Sequence edits to a minibinder against cytokinin riboside 5'-monophosphate phosphoribohydrolase

The target is cytokinin riboside 5'-monophosphate phosphoribohydrolase from Nostocales.

Target sequence: MMRPKFNICVFCGSKSGNNPIYQTIAGHLVKQMAKREIGLVYGGASIGLMGTIATECLETGGYVVGVLPEILTPYEIAHSGLSQLINTNSMHERKAMMYQLSNAFIALPGGVGTLDELFEIVTWAHLDIHKKPIVLLNIAEFFDPLLTYLNHTVKEGFVSDQLRSLIRVYDDVELMLDDLQEDFLTVDANTLAISSQKSTDEYSLLVEELKLQQDISNVNIEKNLYNSMQLNEIQTVTEQ

Starting binder sequence: MTWKEFREEIEEFAKNIPSFPGSILVALDLAEEDLENGEATEHEAFAYVMEVAQQALKFEEAMARR

Structure prediction before any mutation:
């Protein structure tokens, strides 16, 4: 199978949970993704809901990419038979890679690790790093306690309506995928229109602009490192 | 500029991205595969990799402000 143009990152539990409906709907999701030629991007592990979505997607002829940090290789058993396994140097790089490979994000039932991944992507959207859709698939009302808490944080003034609106909620797999594909077709059409207007010679100027922005960014990083080193030296002298 | 020249420039850029050099290198490999398989034009490949590189730099700038 050729690598799909539209790829969705799925965050889910390393366990299957106490209700068989979680596994059933997670399987249905990835079978629908495979039939729609939507690529699955996930953490690369072979256990729990993570193992279920990878196996069922592959069995339906889908394209599955796993992203597994080298430091976790002794602890997370990689799924055999993935279309692609990408090893990263850190947990930070794992999350960034999953983001870069994906056009949208779906959270399935899971624990603290699933919420960590979800909220990091939400934070990146809040910081305007990306505009990719972020969705909860609320299987059997699993996320109702979380949604109650999030609405409470809005009511109490800790979370804005704008930030809260970054998280879409669905309980219907087909409707969710229809909406996500519609969003992607609009974005993809705009990208193609822009790229068809540029010659490859124009990209020389864009690369030079990118390098200039990098030089500016590196100056700021060096200033921050210098300040940090001065604080550490003061603390070390004081402790001696 | 050719794809080869572009790839060399972006690989050099990636060396100076402390947090995400791997993501840019993967994007280059994916785009090159698409070019070789006829799944993308050069303009599509350049645009994809430029978007990944720009977002990697944007992320570094955002984290440095912390």
């Amino acid at each position: 199978m050729m690598r799909p143009k539209f790829n969705i990152c799925v965050f889910c539990g390393s366990k299957s949970g106490n209700n068989p409906i979680y596994q059933t709907i997670a399987g249905h999701l990835v079978k629908q993704m495979a039939k729609r030629e939507i690529g699955l991007v996930y953490g690369g592990a072979s256990i729990g809901l993570m193992g279920t979505i990878a196996t069922e997607c592959l069995e339906t002829g889908g394209y599955v990419v796993g992203v597994l940090p080298e430091i976790l290789t002794p602890y997370e058993i990689a799924h055999s038979g993935l279309s692609q396994l990408i090893n990263t140097n850190s947990m930070h790089e794992r999350k960034a890679m999953m983001y870069q490979l994906s056009n949208a994000f779906i959270a399935l039932p899971g624990g603290v690790g699933t919420l960590d991944e979800l909220f990091e992507i939400v934070t990146w959207a809040h910081l305007d790093i990306h505009k990719k859709p972020i969705v909860l698939l609320n299987i059997a009302e699993f996320f109702d306690p979380l949604l109650t808490y999030l609405n409470h944080t809005v009511k109490e003034g800790f979370v804005s309506d704008q930030l809260r609106s970054l998280i879409r909620v669905y309980d219907d797999v087909e409707l969710m995928l229809d909406d996500l594909q519609e969003d992607f077709l609009t974005v993809d059409a705009n990208t193609l229109a822009i790229s068809s207007q540029k010659s490859t010679d124009e990209y020389s100027l864009l690369v030079e602009e990118l390098k200039l922005q990098q030089d500016i960014s590196n100056v700021n990083i060096e200033k921050n490192l210098y300040n940090s080193m001065q604080l550490n030296e003061i603390q070390t002298v004081t402790e001696q | 500029m050719t794809w080869k020249e572009f790839r060399e420039e972006i690989e050099e850029f990636a060396k100076n991205i402390p947090s995400f050099p791997g993501s840019i290198l993967v994007a280059l490999d994916l785009a090159e595969e698409d070019l070789e398989n006829g799944e993308a034009t050069e303009h599509e490949a350049f645009a994809y990799v430029m978007e990944v590189a720009q977002q990697a730099l944007k992320f570094e700038e955002a984290m440095a402000r912390r």

All structures and binding effects described here are predicted by computation, and none has been measured.

Trial 1 applies p.Phe46Met and p.Gln54Lys to the starting binder, the first parent (the best design so far), and predicted binding is essentially unchanged. In the parent's helix 3, Phe46 rests against target Thr200 and Tyr203, while Gln54 only grazes target Leu210. The variant cannot be placed reliably, so its contacts are unknown, and it is not kept.

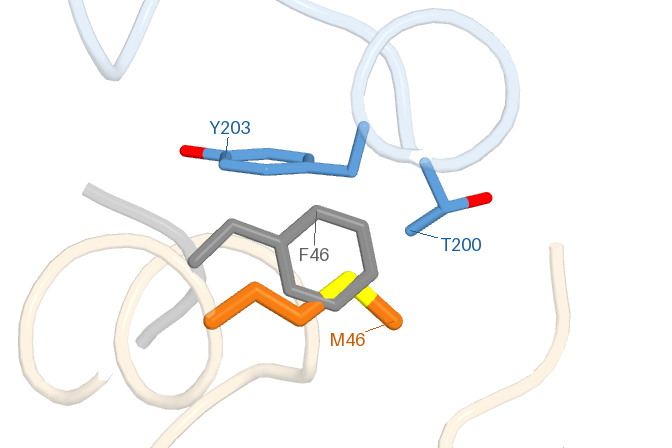
The p.Phe46Met edit beside target Thr200 and Tyr203, with the old side chain gray, the new one orange and target residues blue. Only one of the repeated predictions is pictured each time, with dashes for its possible hydrogen bonds; a bond that most other predictions lack is treated as absent in the text.

Trial 2 combines p.Phe46Tyr with p.Ala53Ser, and predicted affinity falls. Each edit adds a hydroxyl, the first near target Thr200 and Tyr203, the second near target Leu210. Burying polar groups without partners could be costly, but the variant's position is too uncertain to confirm this.

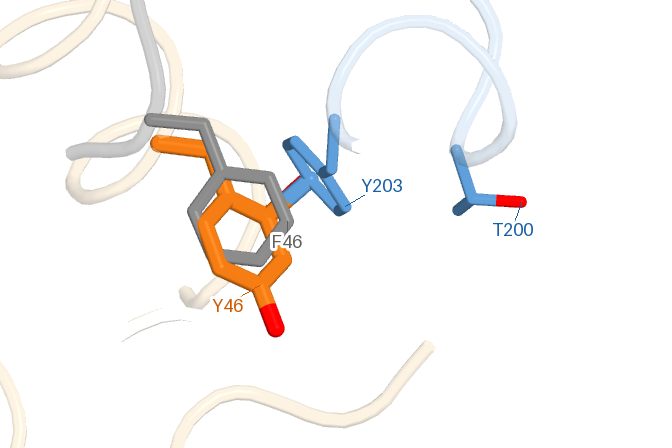
The p.Phe46Tyr edit with target Thr200 and Tyr203.

In trial 3, p.Ile17Gln alone is predicted to impair binding. Binder Ile17 lies in a loop and makes only marginal contact with target Gln214. That contact does little to explain the loss, and no dependable arrangement emerges for the glutamine.

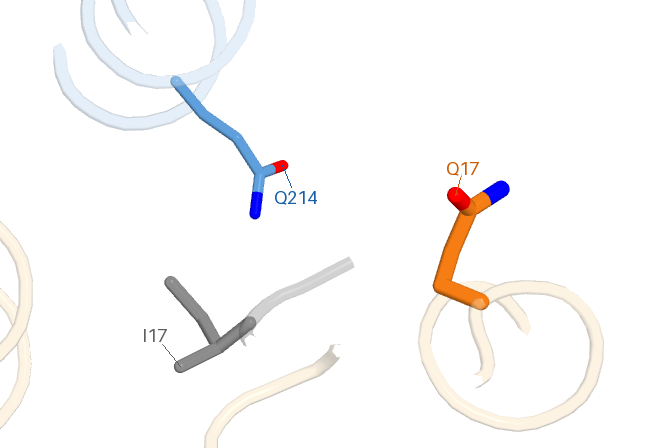
The p.Ile17Gln edit overlaid on the parent's pose, near target Gln214.

Trial 4 introduces p.Phe20Leu and p.Glu33Val, and the modelled interface deteriorates. In the parent, loop residue Phe20 lies against target Ala96, and Glu33 in helix 2 forms a salt bridge with target Arg3. Valine cannot pair with that charge and leucine lacks the flat ring, so either edit may contribute, although the new contacts are unresolved.

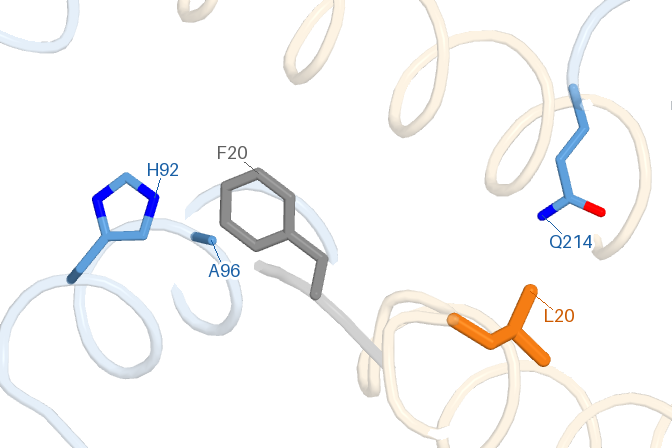
The p.Phe20Leu edit overlaid on the parent's pose, with target His92, Ala96 and Gln214.

With p.Gln55Asn and p.Glu61Gln in trial 5, predicted affinity stays about level. The shorter Asn55 loses the binder's hydrogen bond to target Tyr99, binder residue 61 loosens its contact with target Ser217, and binder Met50 leaves target Val207. These contacts appear dispensable here, and the parent is retained.

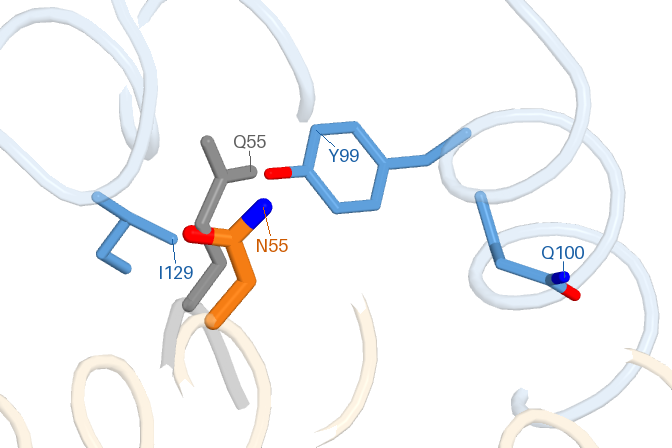
The p.Gln55Asn edit among target Tyr99, Gln100 and Ile129.

Trial 6 pairs p.Gly22Lys with p.Tyr48Ser and is expected to reduce affinity. Binder Gly22 hydrogen-bonds through its backbone to target Glu93, whereas binder Tyr48 only brushes target Gln100. A long side chain might crowd the close backbone approach, but the variant has no trustworthy placement to show it.

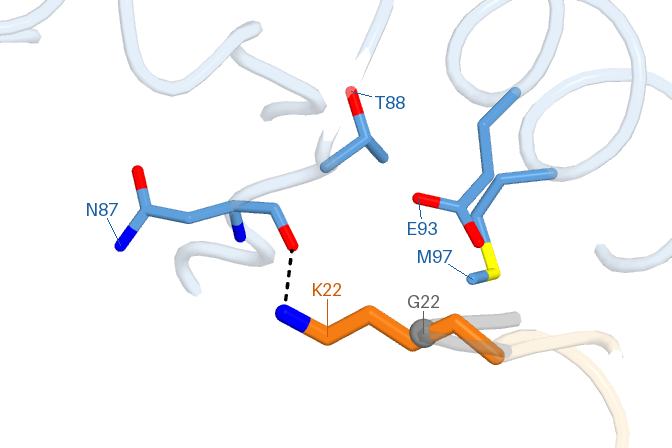
The p.Gly22Lys edit with target Asn87, Thr88, Glu93 and Met97.

In trial 7, p.Glu39Asp and p.Lys58Phe leave predicted binding much as it was, and neither is kept. The parent's Glu39 touches target Met2, and its Lys58 hydrogen-bonds to the backbone of target Asp128. Phenylalanine cannot make that bond, which suggests it matters little, though the variant's geometry is uncertain.

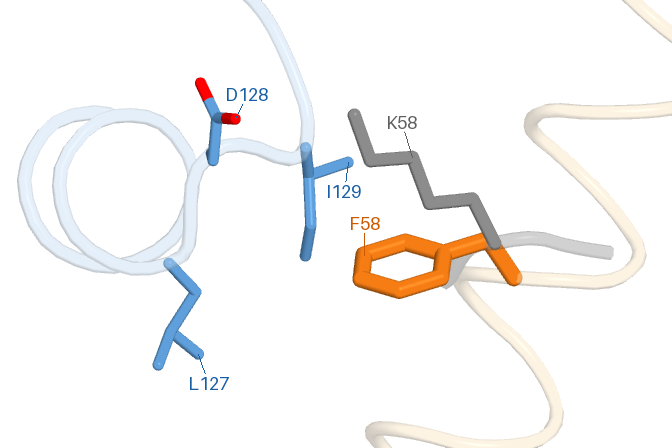
The p.Lys58Phe edit near target Leu127, Asp128 and Ile129.

Trial 8 makes the single edit p.Met50Phe, and predicted affinity rises. Like the methionine, this helix 3 phenylalanine sits against target Tyr203, Leu206, Val207 and Leu210, and binder Met1 gains a backbone hydrogen bond to target Thr200. The larger, more rigid ring probably fills the same hydrophobic patch more completely. This variant becomes the parent.

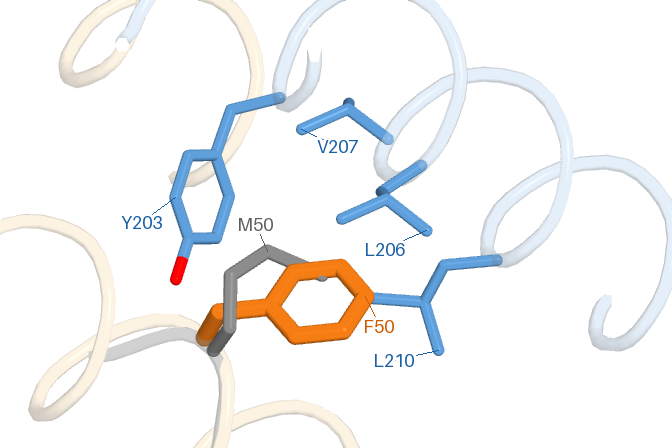
The p.Met50Phe edit against target Tyr203, Leu206, Val207 and Leu210.

Trial 9 tests p.Phe20Tyr and p.Ala62Leu, with no appreciable change in predicted affinity. Binder Tyr20 only skims target Glu93 and Ala96, and binder Leu62 contacts target Ile129 as the alanine does. The added bulk finds no substantial new partner, and the parent stands.

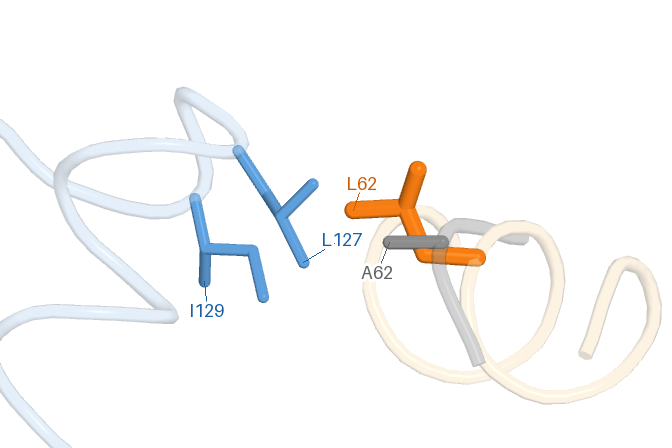
The p.Ala62Leu edit beside target Leu127 and Ile129.

After p.Phe46Trp and p.Phe59Lys in trial 10, predicted binding is far weaker. The parent's Phe59, in helix 3, lies on target Trp124 and Ile129, a nonpolar surface poorly suited to a charge. Tryptophan may also be too large beside target Thr200 and Tyr203. Both explanations are inferences, since the variant has no reliable bound arrangement.

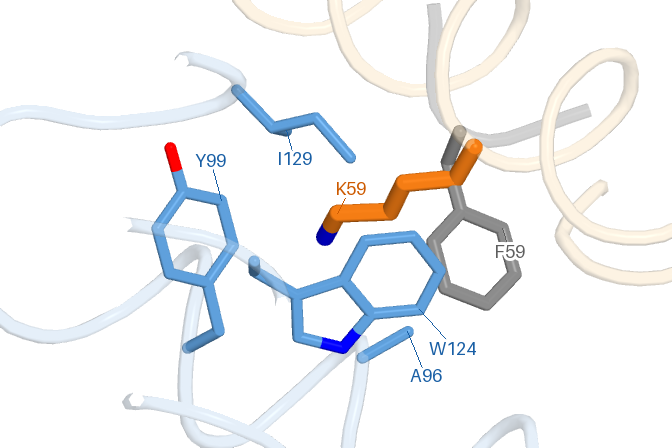
The p.Phe59Lys edit with target Ala96, Tyr99, Trp124 and Ile129.

Trial 11 introduces p.Ser23Leu and p.His43Asn, and the modelled interface improves. In binder helix 2, Leu23 keeps the serine's contacts with target Met97 and Gln100 and also reaches Ala96. Binder Asn43 preserves the hydrogen bond to the backbone of target Lys198 but leaves Ser199. Elsewhere, binder Phe20 gains target His92 and Glu93 and binder Ala47 gains target Ser195, while binder Glu9 and Ala62 lose packing. Broader nonpolar coverage by the leucine is a plausible cause, though not an isolated one. Both edits are carried forward.

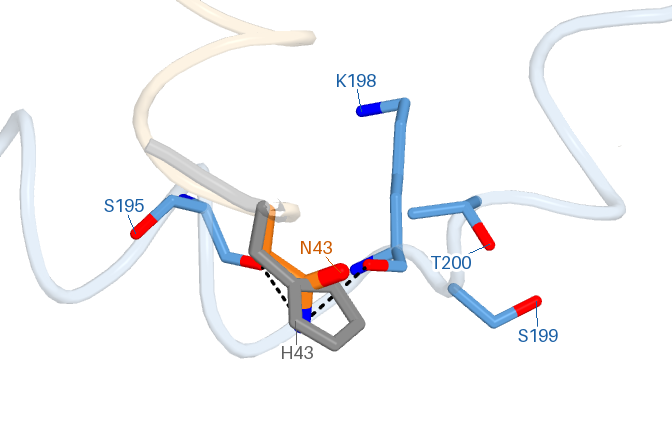
The p.His43Asn edit with target Ser195, Lys198, Ser199 and Thr200.

In trial 12, p.Pro21His and p.Val26Lys are predicted to impair binding. Binder His21 largely loses the proline's contact with target Glu93, and binder Lys26 takes over the valine's place against target Ile86 and Met97. Packing on target Arg3 and Ser195 is also lost. A charge on hydrophobic residues may be unfavorable, as may removing proline from the start of helix 2.

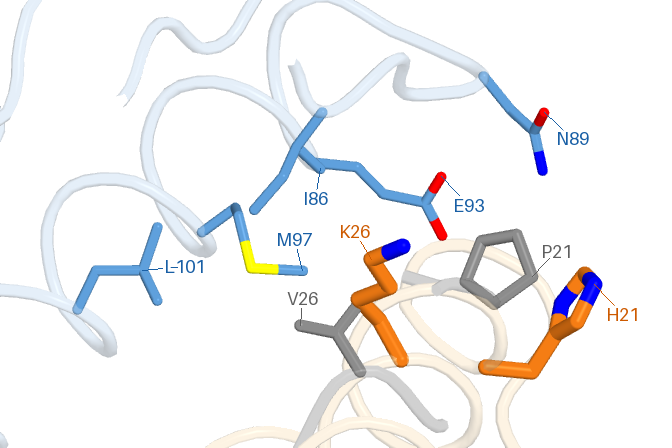
The p.Val26Lys and p.Pro21His edits with target Ile86, Glu93 and Met97.

Trial 13 combines p.Glu44Gln with p.Met63Glu, and predicted binding is stronger. Binder Gln44 contacts target Leu192 as the glutamate does, binder Glu63 has less contact with target His92 than the methionine, and the backbone of binder Leu23 gains a hydrogen bond to target Gln100. These contacts do not clearly explain the gain. The variant becomes the parent.

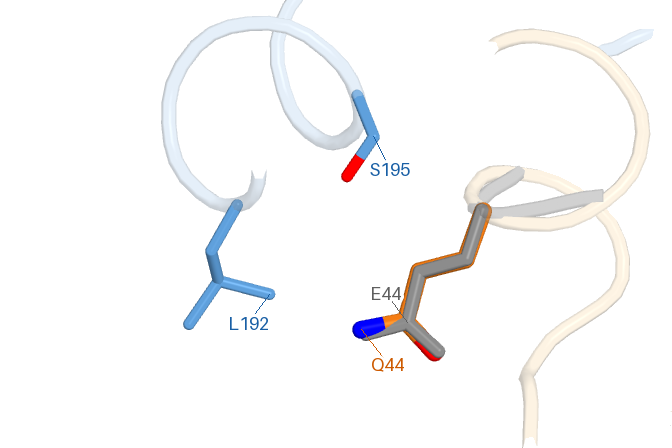
The p.Glu44Gln edit beside target Leu192 and Ser195.

With p.Tyr48Phe and p.Phe59Leu in trial 14, predicted affinity falls. Binder Leu59 still meets target Tyr99, Trp124 and Ile129 but no longer reaches Ala96. Target Gln100 loses both its faint contact with binder residue 48 and its hydrogen bond to binder Leu23. The smaller leucine may underfill its site, although the missing tyrosine hydroxyl could also matter.

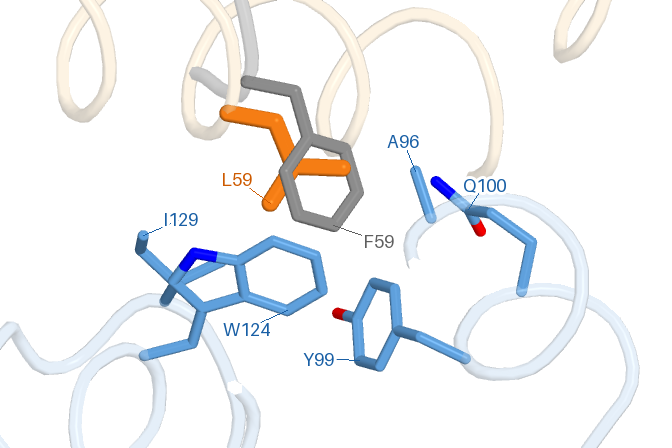
The p.Phe59Leu edit among target Ala96, Tyr99, Trp124 and Ile129.

Trial 15 makes p.Phe20Ile and p.Lys58Arg, and the modelled interface deteriorates. Binder Ile20 retains target His92 and Glu93 but loses Ala96, and binder Arg58 gives up the lysine's light touch on target Asp128. Binder Glu63 also comes close to the like charge of target Glu120. Together with trials 4 and 9, this suggests that binder position 20 prefers an aromatic ring.

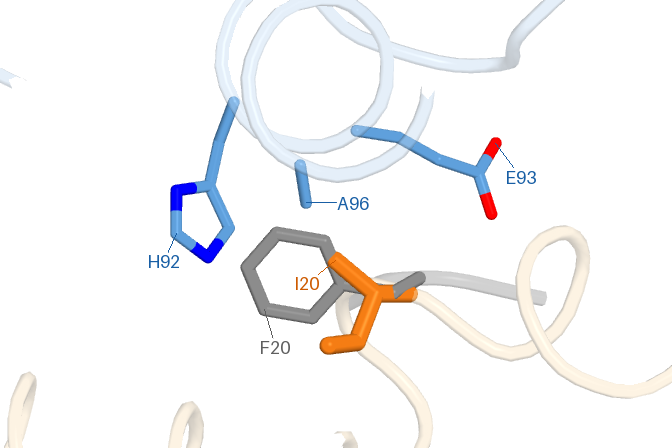
The p.Phe20Ile edit with target His92, Glu93 and Ala96.

In trial 16, p.Ile17Gln together with p.Leu30Tyr is expected to enhance affinity. Where binder Leu30 rests only on target Arg3, Tyr30 spans target Arg3, Gln84 and Leu101, hydrogen-bonding to Gln84 and, through its backbone, to Arg3. Binder Gln17 now hydrogen-bonds to target Gln214, and the backbone of binder Asn16 to target Asn218. Because p.Ile17Gln alone is unfavorable in trial 3, the tyrosine, whose ring and hydroxyl suit this partly polar site, is the likelier source of the gain, although the parents differ. Both edits are kept.

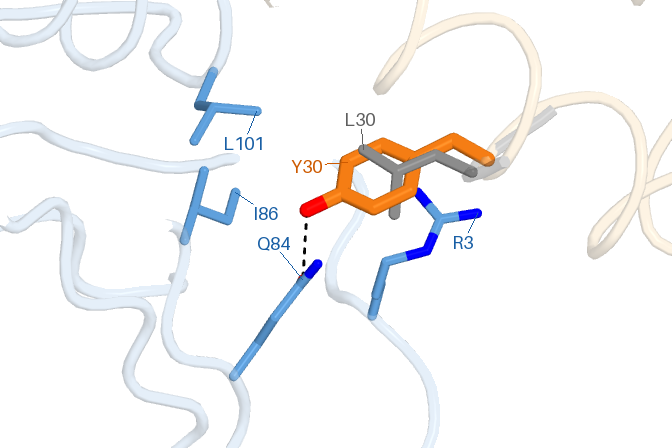
The p.Leu30Tyr edit with target Arg3, Gln84, Ile86 and Leu101.

Trial 17 applies p.Ala47His and p.Gln55Arg, and predicted binding hardly moves. Binder His47 adds target Ile194 to the existing Ser195 contact. Binder Arg55 trades a hydrogen bond to the backbone of target Ile129 for one to target Gln100 and approaches target Lys132. Repulsion between these positive charges may offset the extra packing, and the parent is retained.

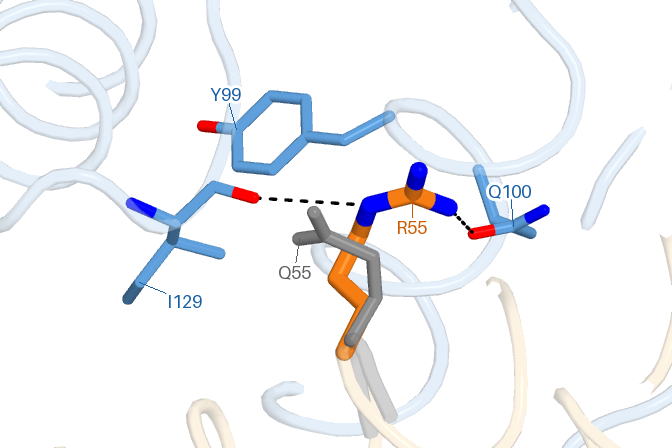
The p.Gln55Arg edit near target Tyr99, Gln100 and Ile129.

In trial 18, p.Pro18His and p.Val52Thr give about the same predicted affinity as the parent. Binder His18 turns glancing contacts with target Asn218 and Ile221 into close ones and hydrogen-bonds to Asn218. Binder Thr52 adds a hydrogen bond to the valine's contact with target Gln100, while binder Ile10 leaves target Val207. The new bonds may only repay the cost of displacing water, and neither edit is kept.

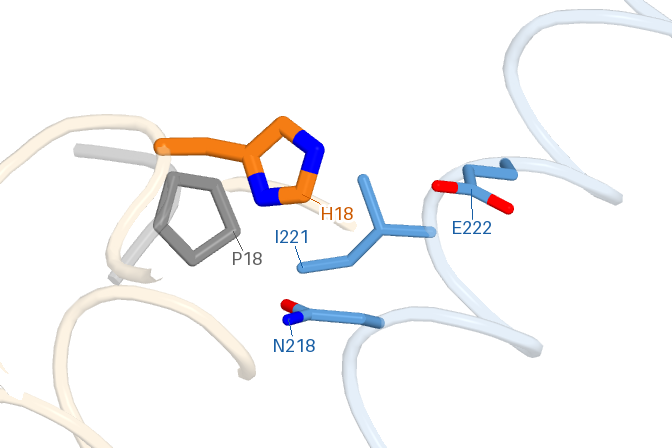
The p.Pro18His edit with target Asn218, Ile221 and Glu222.

The best design overall comes from trial 16 and carries p.Ile17Gln, p.Ser23Leu, p.Leu30Tyr, p.His43Asn, p.Glu44Gln, p.Met50Phe and p.Met63Glu. Its predicted binding is far stronger than that of the starting binder, and its interface is modelled with confidence.

Final binder sequence: MTWKEFREEIEEFAKNQPSFPGLILVALDYAEEDLENGEATENQAFAYVFEVAQQALKFEEAEARR

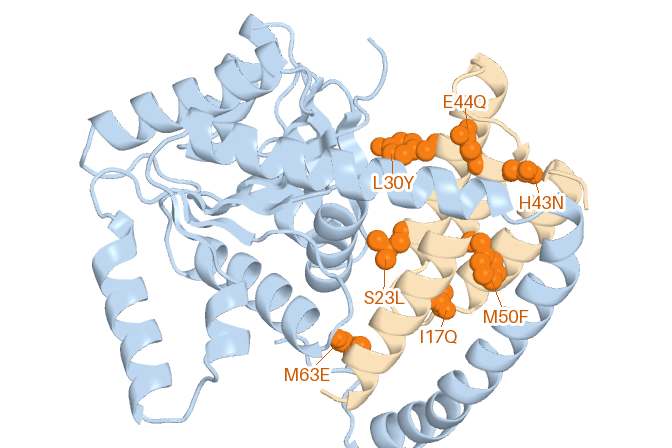
The whole final complex, with the target pale blue, the binder pale orange and side chains that differ from the start as orange spheres.

The predictions favor a binder that covers this target's nonpolar patches with aromatic rings. The clearest case, and the only gain traced to a single edit, is binder Phe50 on target Tyr203, Leu206, Val207 and Leu210. Paired edits also point to binder Phe59 on target Tyr99, Trp124 and Ile129, to a ring at binder position 20 beside target Ala96, and to aliphatic binder Leu23 and Val26 around target Met97. Near target Arg3 and Gln84, the favored design uses Tyr30 for both packing and hydrogen bonding. It also holds salt bridges from binder Glu33 and Asp34 to target Arg3, and from binder Glu9 and Glu12 to target Lys211.

With the caution that each accompanies another edit, the predictions disfavor lysine at binder positions 22, 26 and 59, aliphatic replacements for binder Phe20 or Phe59, and rings larger than phenylalanine at binder position 46. Extra hydrogen bonds from binder positions 18 and 52 bring no evident predicted benefit.